The target was RusA, a bacterial endodeoxyribonuclease that resolves Holliday junctions in DNA.

Target sequence: MTVESLKIVLTGETPSKKNSRVVDRRTGRTFPSAAFRKWHDEKVFEALTNCRGGIPQPPLKIRFVFTHGDLRRRDSDNQASSVLDLLVDTKIIPDDGWNVVRNIEIANGYEKGKPSVSVEISAAE

Starting design, a 74-residue minibinder: SNLERLRRLDSLLDQNRYKDFVDYLESVMGYFRGWTDEQKRYIVKIFRKLQRRGEFAALRKGAGYIRQAVLANQ

The two are predicted to dock like this:
């Protein structure tokens, strides 16, 4: 039985995966920072605790609502990428390519000192 | 019962028996509802990583999330 939508709420400010990477100057390759990896490992448990059952059949629409805890500048697409990575790694979604994730919506809000991200996964169209 | 399984998991943590905790969790994970088999394997994998790296505070925090989820599915 497929679920019509799945909603997950993750506490805290989502780090930017892109801006949290360390560059090896000799090769140009990048890898995640220790801080990003710690965030990722902690949020695995939070995501799976709030995840019950499966997802709708792909293709999917994913709506992100980032609630920021401060007014610092952030690139919304970088934060969404970090959460997509988490969704793939936890097996909540099978892949983040456009054949699976057809539509992405990003909204931003603000609550001083109370950052979070709300993730809603539903069937596209 | 899943309540007995949770009590045993908590007891192992109270005794600082982290390897035994992960071993027992792996053995009983199949009884817990709310996750796919792939997700269950991933959860155990993360606990094993934390146990092997000696990250016991993070392991205990993860155990709290598991308890929370299992109780919610009673």
């Amino acid at each position: 039985m497929t679920v019509e939508s799945l909603k997950i709420v993750l506490t805290g400010e989502t780090p930017s995966k892109k801006n949290s990477r360390v560059v090896d100057r000799r090769t140009g390759r990048t890898f995640p920072s220790a801080a990003f990896r710690k965030w990722h490992d902690e949020k695995v448990f939070e995501a799976l605790t709030n995840c019950r059952g499966g997802i709708p059949q792909p293709p999917l629409k994913i709506r992100f609502v980032f609630t920021h805890g401060d007014l610092r500048r952030r690139d919304s697409d970088n934060q969404a990428s970090s959460v997509l990575d988490l969704l793939v790694d936890t097996k909540i979604i099978p892949d983040d390519g456009w054949n699976v994730v057809r539509n992405i919506e990003i909204a931003n809000g603000y609550e001083k000192g109370k950052p979070s991200v709300s993730v809603e996964i539903s069937a596209a169209e | 019962s899943n309540l007995e399984r949770l009590r045993r998991l908590d007891s192992l943590l109270d005794q600082n028996r982290y390897k035994d905790f992960v071993d027992y969790l792996e053995s009983v994970m199949g009884y817990f509802r709310g996750w796919t088999d792939e997700q269950k394997r991933y959860i155990v994998k993360i606990f094993r990583k934390l146990q092997r790296r000696g990250e016991f505070a993070a392991l205990r925090k993860g155990a709290g999330y598991i308890r929370q989820a299992v109780l919610a599915n009673q």

The site lay along a helical stretch of the target from Arg37 to Asn50, together with Asp89, Thr90 and the loop residues Lys91 and Ile92. The starting binder met it with helices 3 and 4 and the loop before helix 3. All structures here were computed, and every effect on binding is a prediction that was not tested by experiment. Each trial applied one or more swaps to the best design so far and was compared with it.

## Trial 1: positions 46, 62 and 69

The binder swaps were isoleucine 46 to methionine in helix 3, and glycine 62 to alanine and alanine 69 to glycine in helix 4. Ile46 had rested against target Phe45, Gly62 had grazed the same ring, and Ala69 had grazed target Thr49. With these swaps, the modelled complex seemed far more tightly bound, and all three were kept.

Met46 reached target Asp41 as well as Phe45, while binder Ala62 and Ile66 both settled against Phe45. Fuller burial of that ring probably helped, although no single swap could be credited.

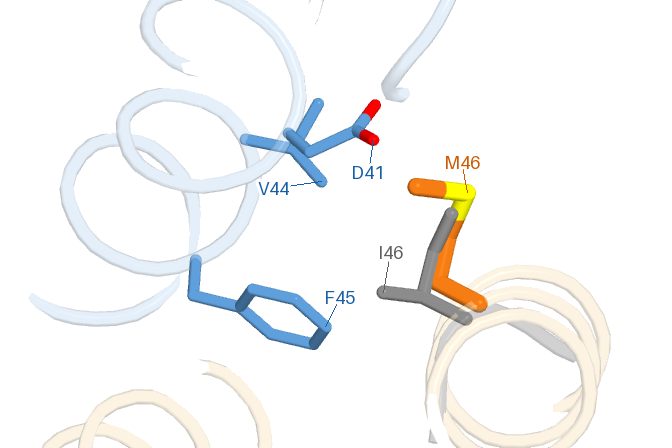
Isoleucine 46 to methionine beside target Asp41, Val44 and Phe45, with the old side chain gray, the new one orange and target residues blue. Here and below, any dashes link polar atoms that lie close in one sampled model; the description keeps to bonds found in a majority of the models.

## Trial 2: positions 19, 46 and 69

This trial changed lysine 19 to arginine in helix 2, methionine 46 to isoleucine and glycine 69 to alanine. Lys19 had made no lasting target contact, Met46 had lain against target Asp41 and Phe45, and Gly69 had brushed target Thr49. The predicted consequence was much worse binding, and the swaps were dropped.

Ile46 touched only target Phe45, and neither Arg19 nor Ala69 held a contact. Binder Leu50 left Phe45, and hydrogen bonds to target Lys91 and Thr49 disappeared. Isoleucine, which branches close to the backbone, may have fitted less well than flexible methionine.

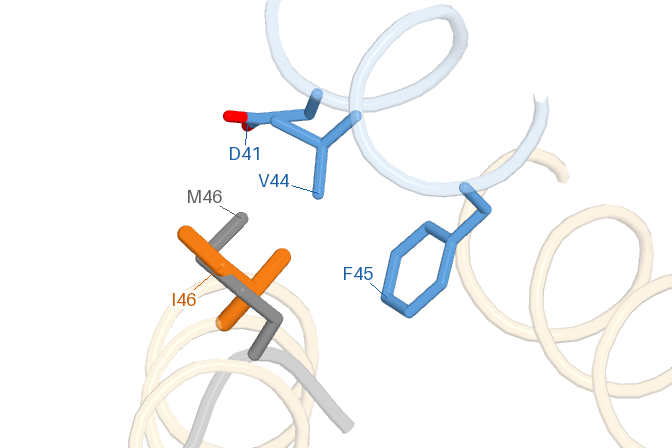
Methionine 46 to isoleucine beside target Asp41, Val44 and Phe45.

## Trial 3: positions 43, 46 and 62

The swaps were isoleucine 43 to threonine, methionine 46 to histidine and alanine 62 to lysine. Ile43, in helix 3, had contacted target Leu48, while Met46 and Ala62 had helped cover target Phe45. The changes left a far weaker predicted binder and were discarded.

No reliable bound arrangement emerged, so new contacts could not be read. Placing polar or charged groups against a hydrophobic patch was a plausible cause.

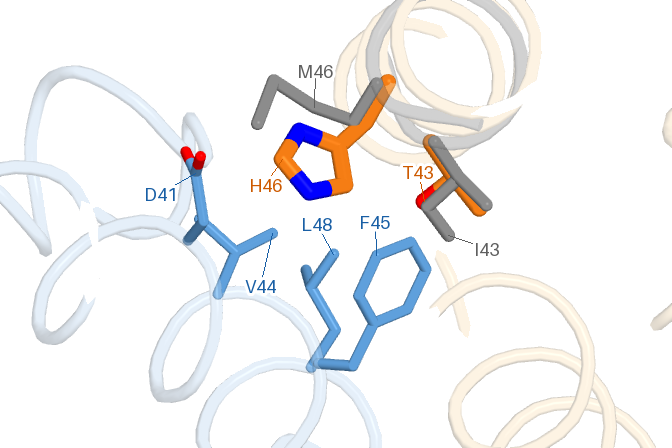
Methionine 46 to histidine and isoleucine 43 to threonine, with target Asp41, Val44, Phe45 and Leu48.

## Trial 4: positions 19, 45 and 69

This trial combined lysine 19 to arginine, lysine 45 to arginine in helix 3, and glycine 69 to alanine. Neither lysine had engaged the target steadily, and Gly69 had only skimmed target Thr49. Following these swaps, the binder was predicted to bind more weakly, so none was kept.

The arginines stayed out of contact. Ala69 pressed on target Thr49, but binder Ile66 came away from target Phe45. The added methyl group may have nudged helix 4, though its effect was not isolated.

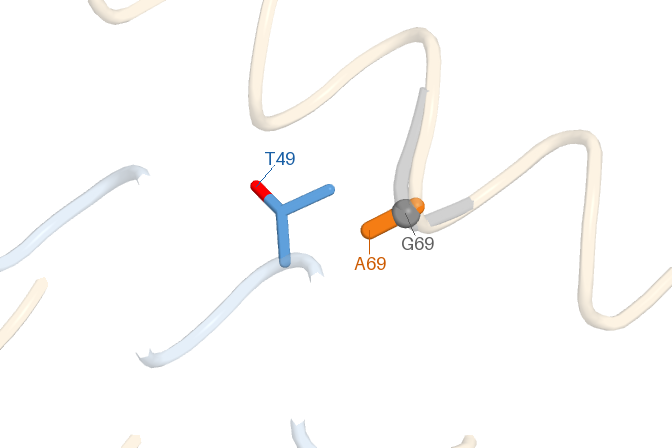
Glycine 69 to alanine beside target Thr49.

## Trial 5: positions 35, 53 and 55

The swaps were tryptophan 35 to phenylalanine, arginine 53 to tryptophan and glutamate 55 to glutamine. Loop residue Trp35 had leaned on target Leu48 and hydrogen-bonded to its backbone. Arg53, in helix 3, had formed a salt bridge with target Asp41 while close to the like charge of target Arg37, and loop residue Glu55 had sat near Asp41. This variant was expected to bind far less tightly than the best design so far and was set aside.

The binder could not be placed with confidence. Phenylalanine lacks tryptophan's hydrogen-bond donor and tryptophan cannot form a salt bridge, so either loss may have mattered.

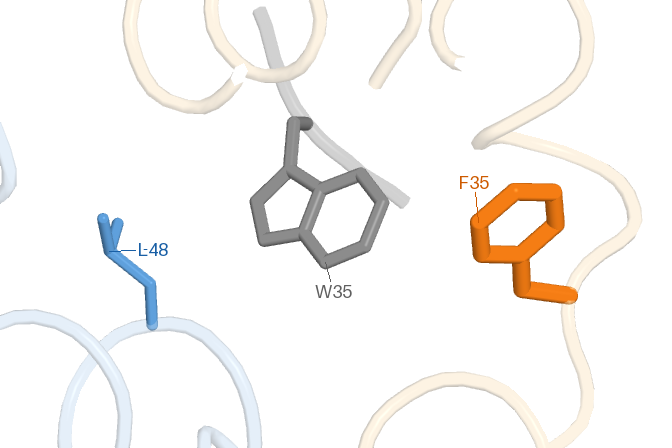
Tryptophan 35 to phenylalanine beside target Leu48, with the variant laid onto the earlier design's pose.

## Trial 6: position 50

The only swap was leucine 50 to phenylalanine in helix 3, where Leu50 had touched target Phe45. With this swap, the computed complex seemed more tightly bound, and Phe50 was carried forward.

The new ring contacted both Asp41 and Phe45 of the target. Its broader face likely covered more of the target helix and gave Phe45 an aromatic partner.

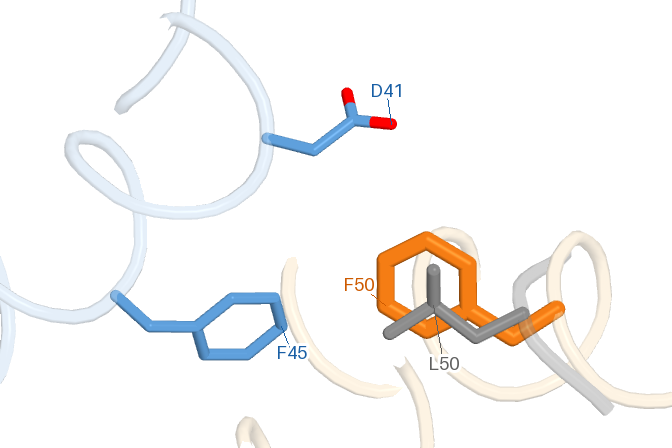
Leucine 50 to phenylalanine beside target Asp41 and Phe45.

## Trial 7: positions 33, 50 and 68

This trial changed arginine 33 to lysine, phenylalanine 50 to tyrosine and glutamine 68 to lysine. Loop residue Arg33 had lacked a steady partner, Phe50 had covered target Asp41 and Phe45, and Gln68 in helix 4 had touched target Thr49. Predicted binding worsened greatly, and the swaps were dropped.

Lys33 remained free and Lys68 still met target Thr49, while Tyr50 kept Phe45 but lost Asp41. Its hydroxyl may have been hard to accommodate, although the other swaps could also have contributed.

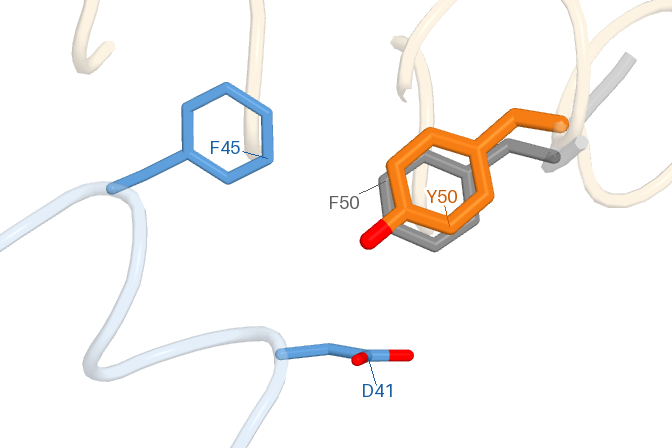
Phenylalanine 50 to tyrosine beside target Asp41 and Phe45.

## Trial 8: positions 50, 61 and 65

Phenylalanine 50 to glutamate came with lysine 61 to arginine and tyrosine 65 to asparagine, both in helix 4. Phe50 had met target Asp41 and Phe45, Lys61 had lain against target Glu42 in a salt bridge, and Tyr65 had spanned target Phe45, Glu46 and Thr49. These swaps left a much weaker binder in the prediction and were not kept.

Glu50 hardly reached Phe45, and Arg61 retained only the salt bridge. Asn65 kept Phe45 and a backbone hydrogen bond to Thr49 but covered less of the target. Removing two aromatic rings probably cost substantial hydrophobic packing.

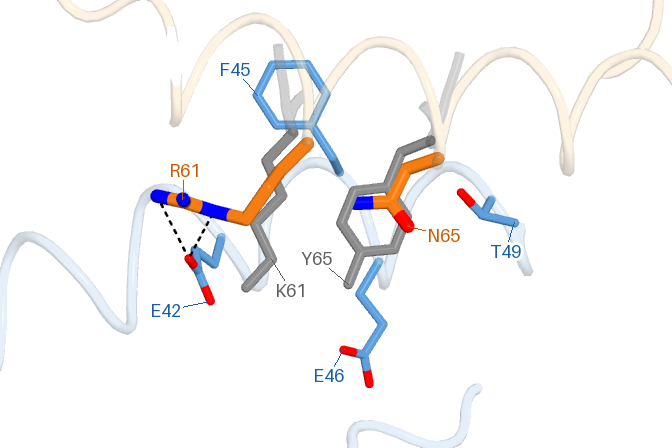
Tyrosine 65 to asparagine and lysine 61 to arginine, with target Glu42, Phe45, Glu46 and Thr49.

## Trial 9: positions 6, 19 and 38

The swaps were leucine 6 to alanine in helix 1, lysine 19 to arginine, and glutamate 38 to aspartate in helix 3. Only Glu38 had contacted the target consistently, at Lys91. Following these swaps, the binder was predicted to bind more strongly, and all three were retained.

Asp38 still lay against target Lys91, while Ala6 and Arg19 stayed off the interface. The contacts did not explain the gain.

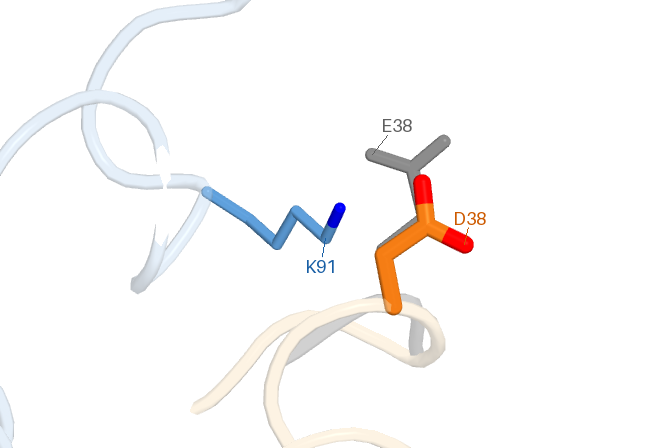
Glutamate 38 to aspartate beside target Lys91.

## Trial 10: position 51

This trial changed glutamine 51 to glutamate, at a helix 3 position with no lasting target contact. The variant was expected to bind far less tightly than the best design so far and was discarded.

Glu51 found no partner either, and binder Lys61 lost its packing against target Glu42. An added negative charge may have been unfavorable near this acidic stretch of the target, but direct contacts hardly accounted for so large an effect.

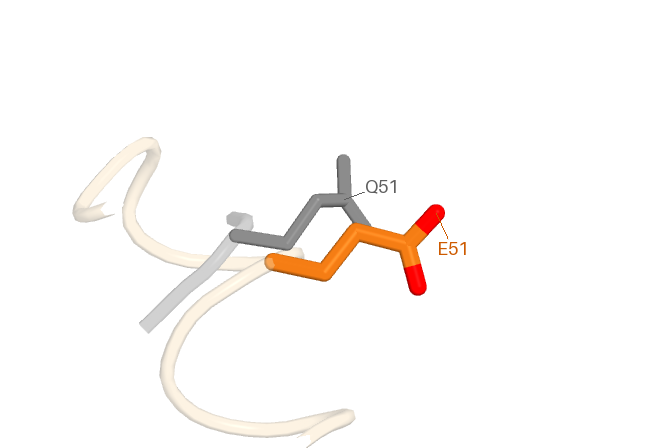
Glutamine 51 to glutamate, with no target residue near enough to be drawn.

## Trial 11: position 55

The swap was glutamate 55 to lysine. Glu55 had formed a salt bridge with target Arg37 while sitting near the like charge of target Asp41. With lysine there, the modelled complex seemed more loosely bound, so Glu55 stayed.

Lys55 made no stable contact. The bridge to Arg37 was apparently worth more than relief from repulsion by Asp41.

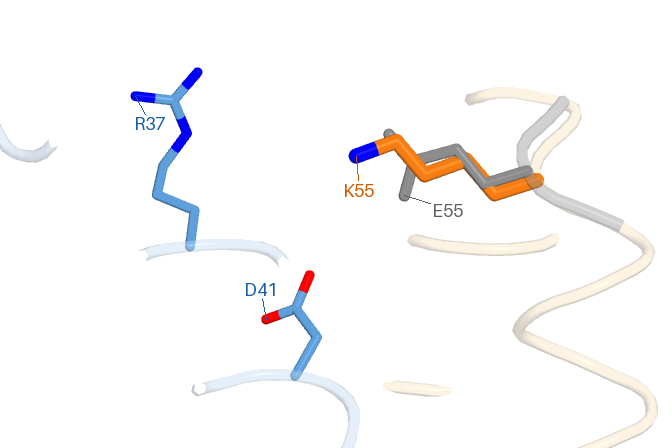
Glutamate 55 to lysine, with target Arg37 and Asp41.

## Trial 12: position 45

Here lysine 45 to arginine was tried alone. Binder Lys45 had not engaged the target steadily. Predicted binding held at about the same level, and the lysine was retained.

Arg45 approached the like charge of target Lys91, and binder Gln39 lost its hydrogen bond to that residue's backbone. Those changes apparently cost little overall.

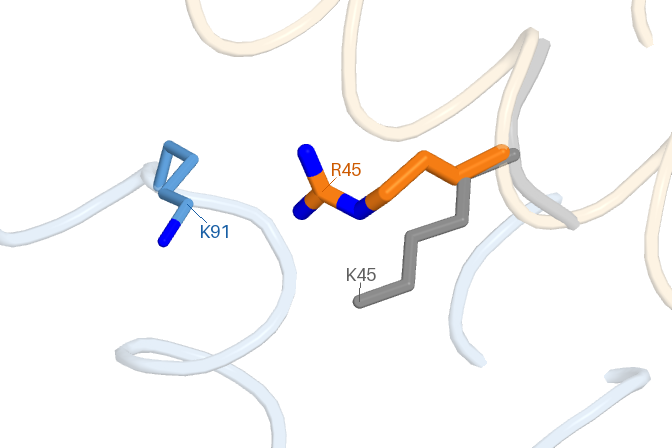
Lysine 45 to arginine beside target Lys91.

## Trial 13: positions 46, 50 and 53

The swaps were methionine 46 to serine, phenylalanine 50 to arginine and arginine 53 to tryptophan. Met46 and Phe50 had both covered target Asp41 and Phe45, and Arg53 had sat near target Arg37. The changes left a far weaker predicted binder and were dropped.

Modelling gave no dependable placement on the target. A small polar residue and a charged one probably could not replace the hydrophobic cover over Phe45, though Trp53 may have played a part.

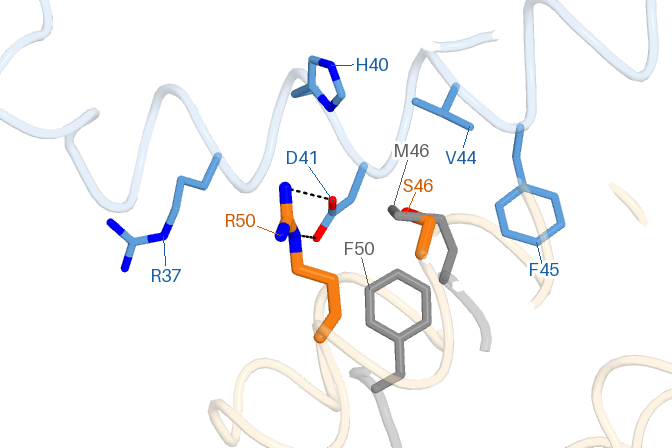
Phenylalanine 50 to arginine and methionine 46 to serine, with target Arg37, His40, Asp41, Val44 and Phe45.

## Trial 14: position 42

This trial changed tyrosine 42 to isoleucine in helix 3. Tyr42 had stretched across target Val44, Leu48, Asp89 and Thr90. Following the swap, the binder was predicted to bind much more weakly, so the tyrosine stayed.

Ile42 reached only Thr90. Binder Asp38 and Gln39 lost hold of target Lys91, although Gln39 gained a hydrogen bond to the Thr90 backbone and binder Met46 picked up Val44. Isoleucine was probably too short to bridge the two segments of the site.

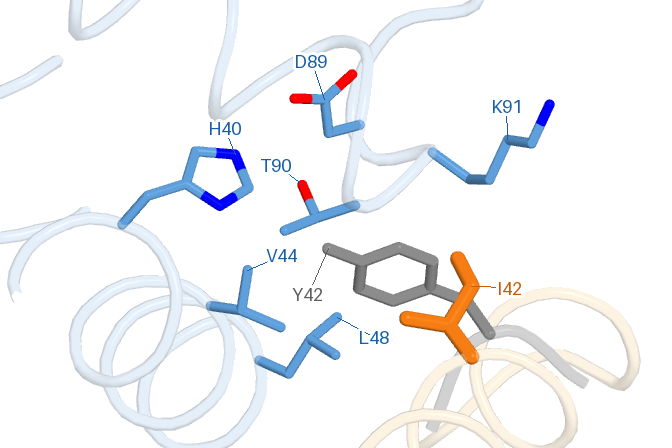
Tyrosine 42 to isoleucine, with target His40, Val44, Leu48, Asp89, Thr90 and Lys91.

## Trial 15: position 39

The swap was glutamine 39 to methionine in helix 3. Gln39 had touched target Leu48 and Lys91 and hydrogen-bonded to the Lys91 backbone. The variant was expected to bind less tightly than the best design so far and was not kept.

Met39 retained both neighbors and added target Cys51 and Ile92, but lost the hydrogen bond. Wider nonpolar contact seemingly did not make up for a well-placed amide.

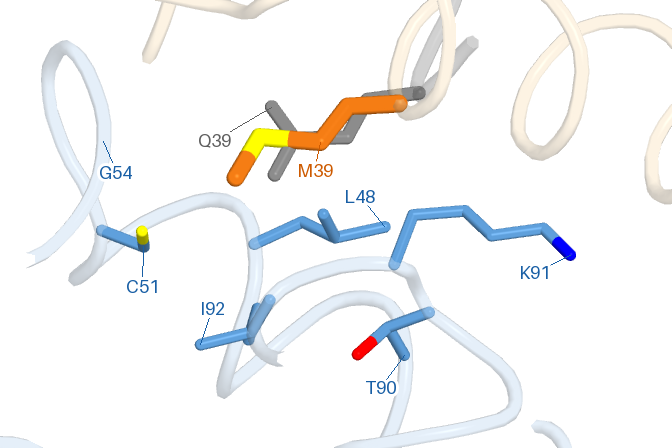
Glutamine 39 to methionine, with target Leu48, Cys51, Lys91 and Ile92 among the residues drawn.

## Trial 16: positions 46, 49 and 53

This trial combined methionine 46 to isoleucine, lysine 49 to asparagine and arginine 53 to tryptophan, all in helix 3. Met46 had contacted target Asp41 and Phe45, Lys49 had formed a salt bridge with Asp41, and Arg53 had been near target Arg37. With these swaps, the computed complex seemed far more loosely bound, and they were discarded.

Ile46 met target Val44 and Phe45, Asn49 held no contact, and Trp53 only grazed Arg37. Binder Gln39 lost its hydrogen bond, and binder Tyr42 left target Leu48. Giving up both packing and charge pairing at Asp41 likely contributed.

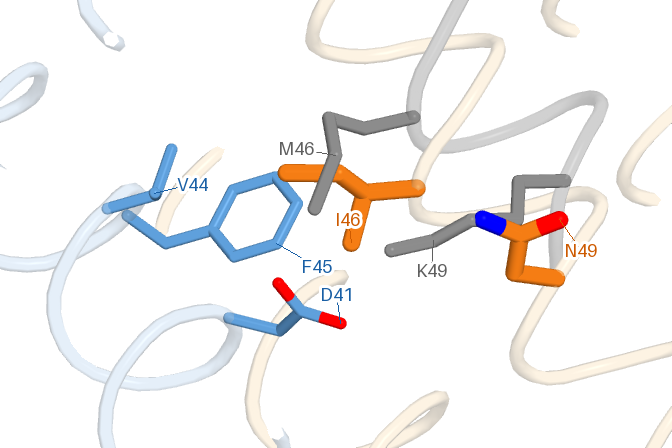
Methionine 46 to isoleucine and lysine 49 to asparagine, with target Asp41, Val44 and Phe45.

## Trial 17: positions 6, 38 and 62

The swaps were alanine 6 to leucine, aspartate 38 to glutamate and alanine 62 to glycine. Ala6 had been off the interface, Asp38 had touched target Lys91, and Ala62 had rested on target Phe45. Predicted binding worsened sharply, and none was adopted.

Leu6 made no contact and Glu38 still met Lys91, but Gly62 scarcely reached the ring of target Phe45. Binder Ile43 and Ile66 also left that ring, and binder Tyr42 left target Leu48. Glycine offers no methyl group and tends to destabilize helices, which may have loosened this cluster, although the swap was not tested alone.

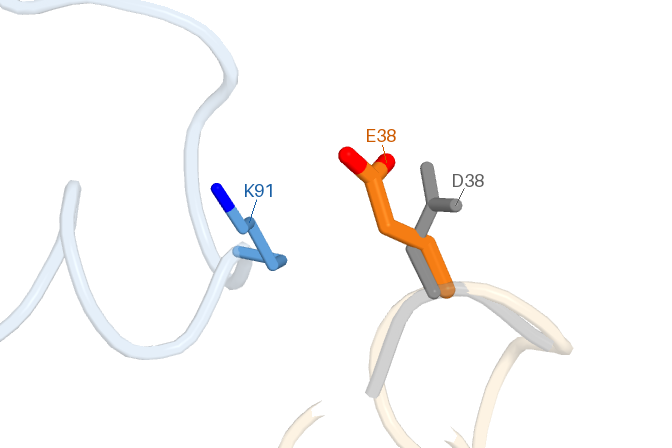
Aspartate 38 to glutamate beside target Lys91.

## The resulting design

The best design overall came from trial 9 and was predicted to bind far more strongly than the start, with a confidently modelled interface. It carried leucine 6 to alanine, lysine 19 to arginine, glutamate 38 to aspartate, isoleucine 46 to methionine, leucine 50 to phenylalanine, glycine 62 to alanine and alanine 69 to glycine.

Final sequence: SNLERARRLDSLLDQNRYRDFVDYLESVMGYFRGWTDDQKRYIVKMFRKFQRRGEFAALRKAAGYIRQGVLANQ

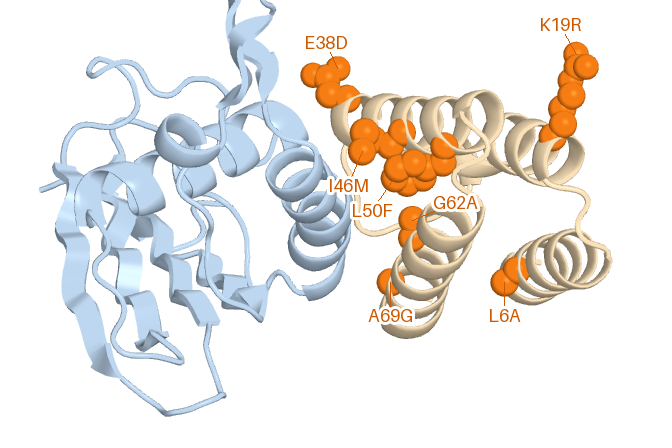
The whole final complex, with the target pale blue, the binder pale orange and side chains that differ from the start as orange spheres.

## What this target wants from a binder

The predictions favored a hydrophobic enclosure around target Phe45, built from binder Ile43, Met46, Phe47, Phe50, Ala62, Tyr65 and Ile66. Phenylalanine at 50 was the only gain isolated by a single swap. Support for flexible methionine at 46, alanine at 62 and glycine at 69 came from combined swaps.

Beside that cluster, the predictions favored a large aromatic, tyrosine, at binder position 42 to span the site, and a glutamine at 39 to hydrogen-bond to the backbone of target Lys91. The favored designs also kept binder Trp35 against target Leu48, and paired binder Lys49, Glu55 and Lys61 with target Asp41, Arg37 and Glu42, respectively.

The changes to avoid, by the same predictions, were polar or charged replacements around target Phe45, isoleucine at binder position 42 or 46, a negative charge at 51 and a charge reversal at 55.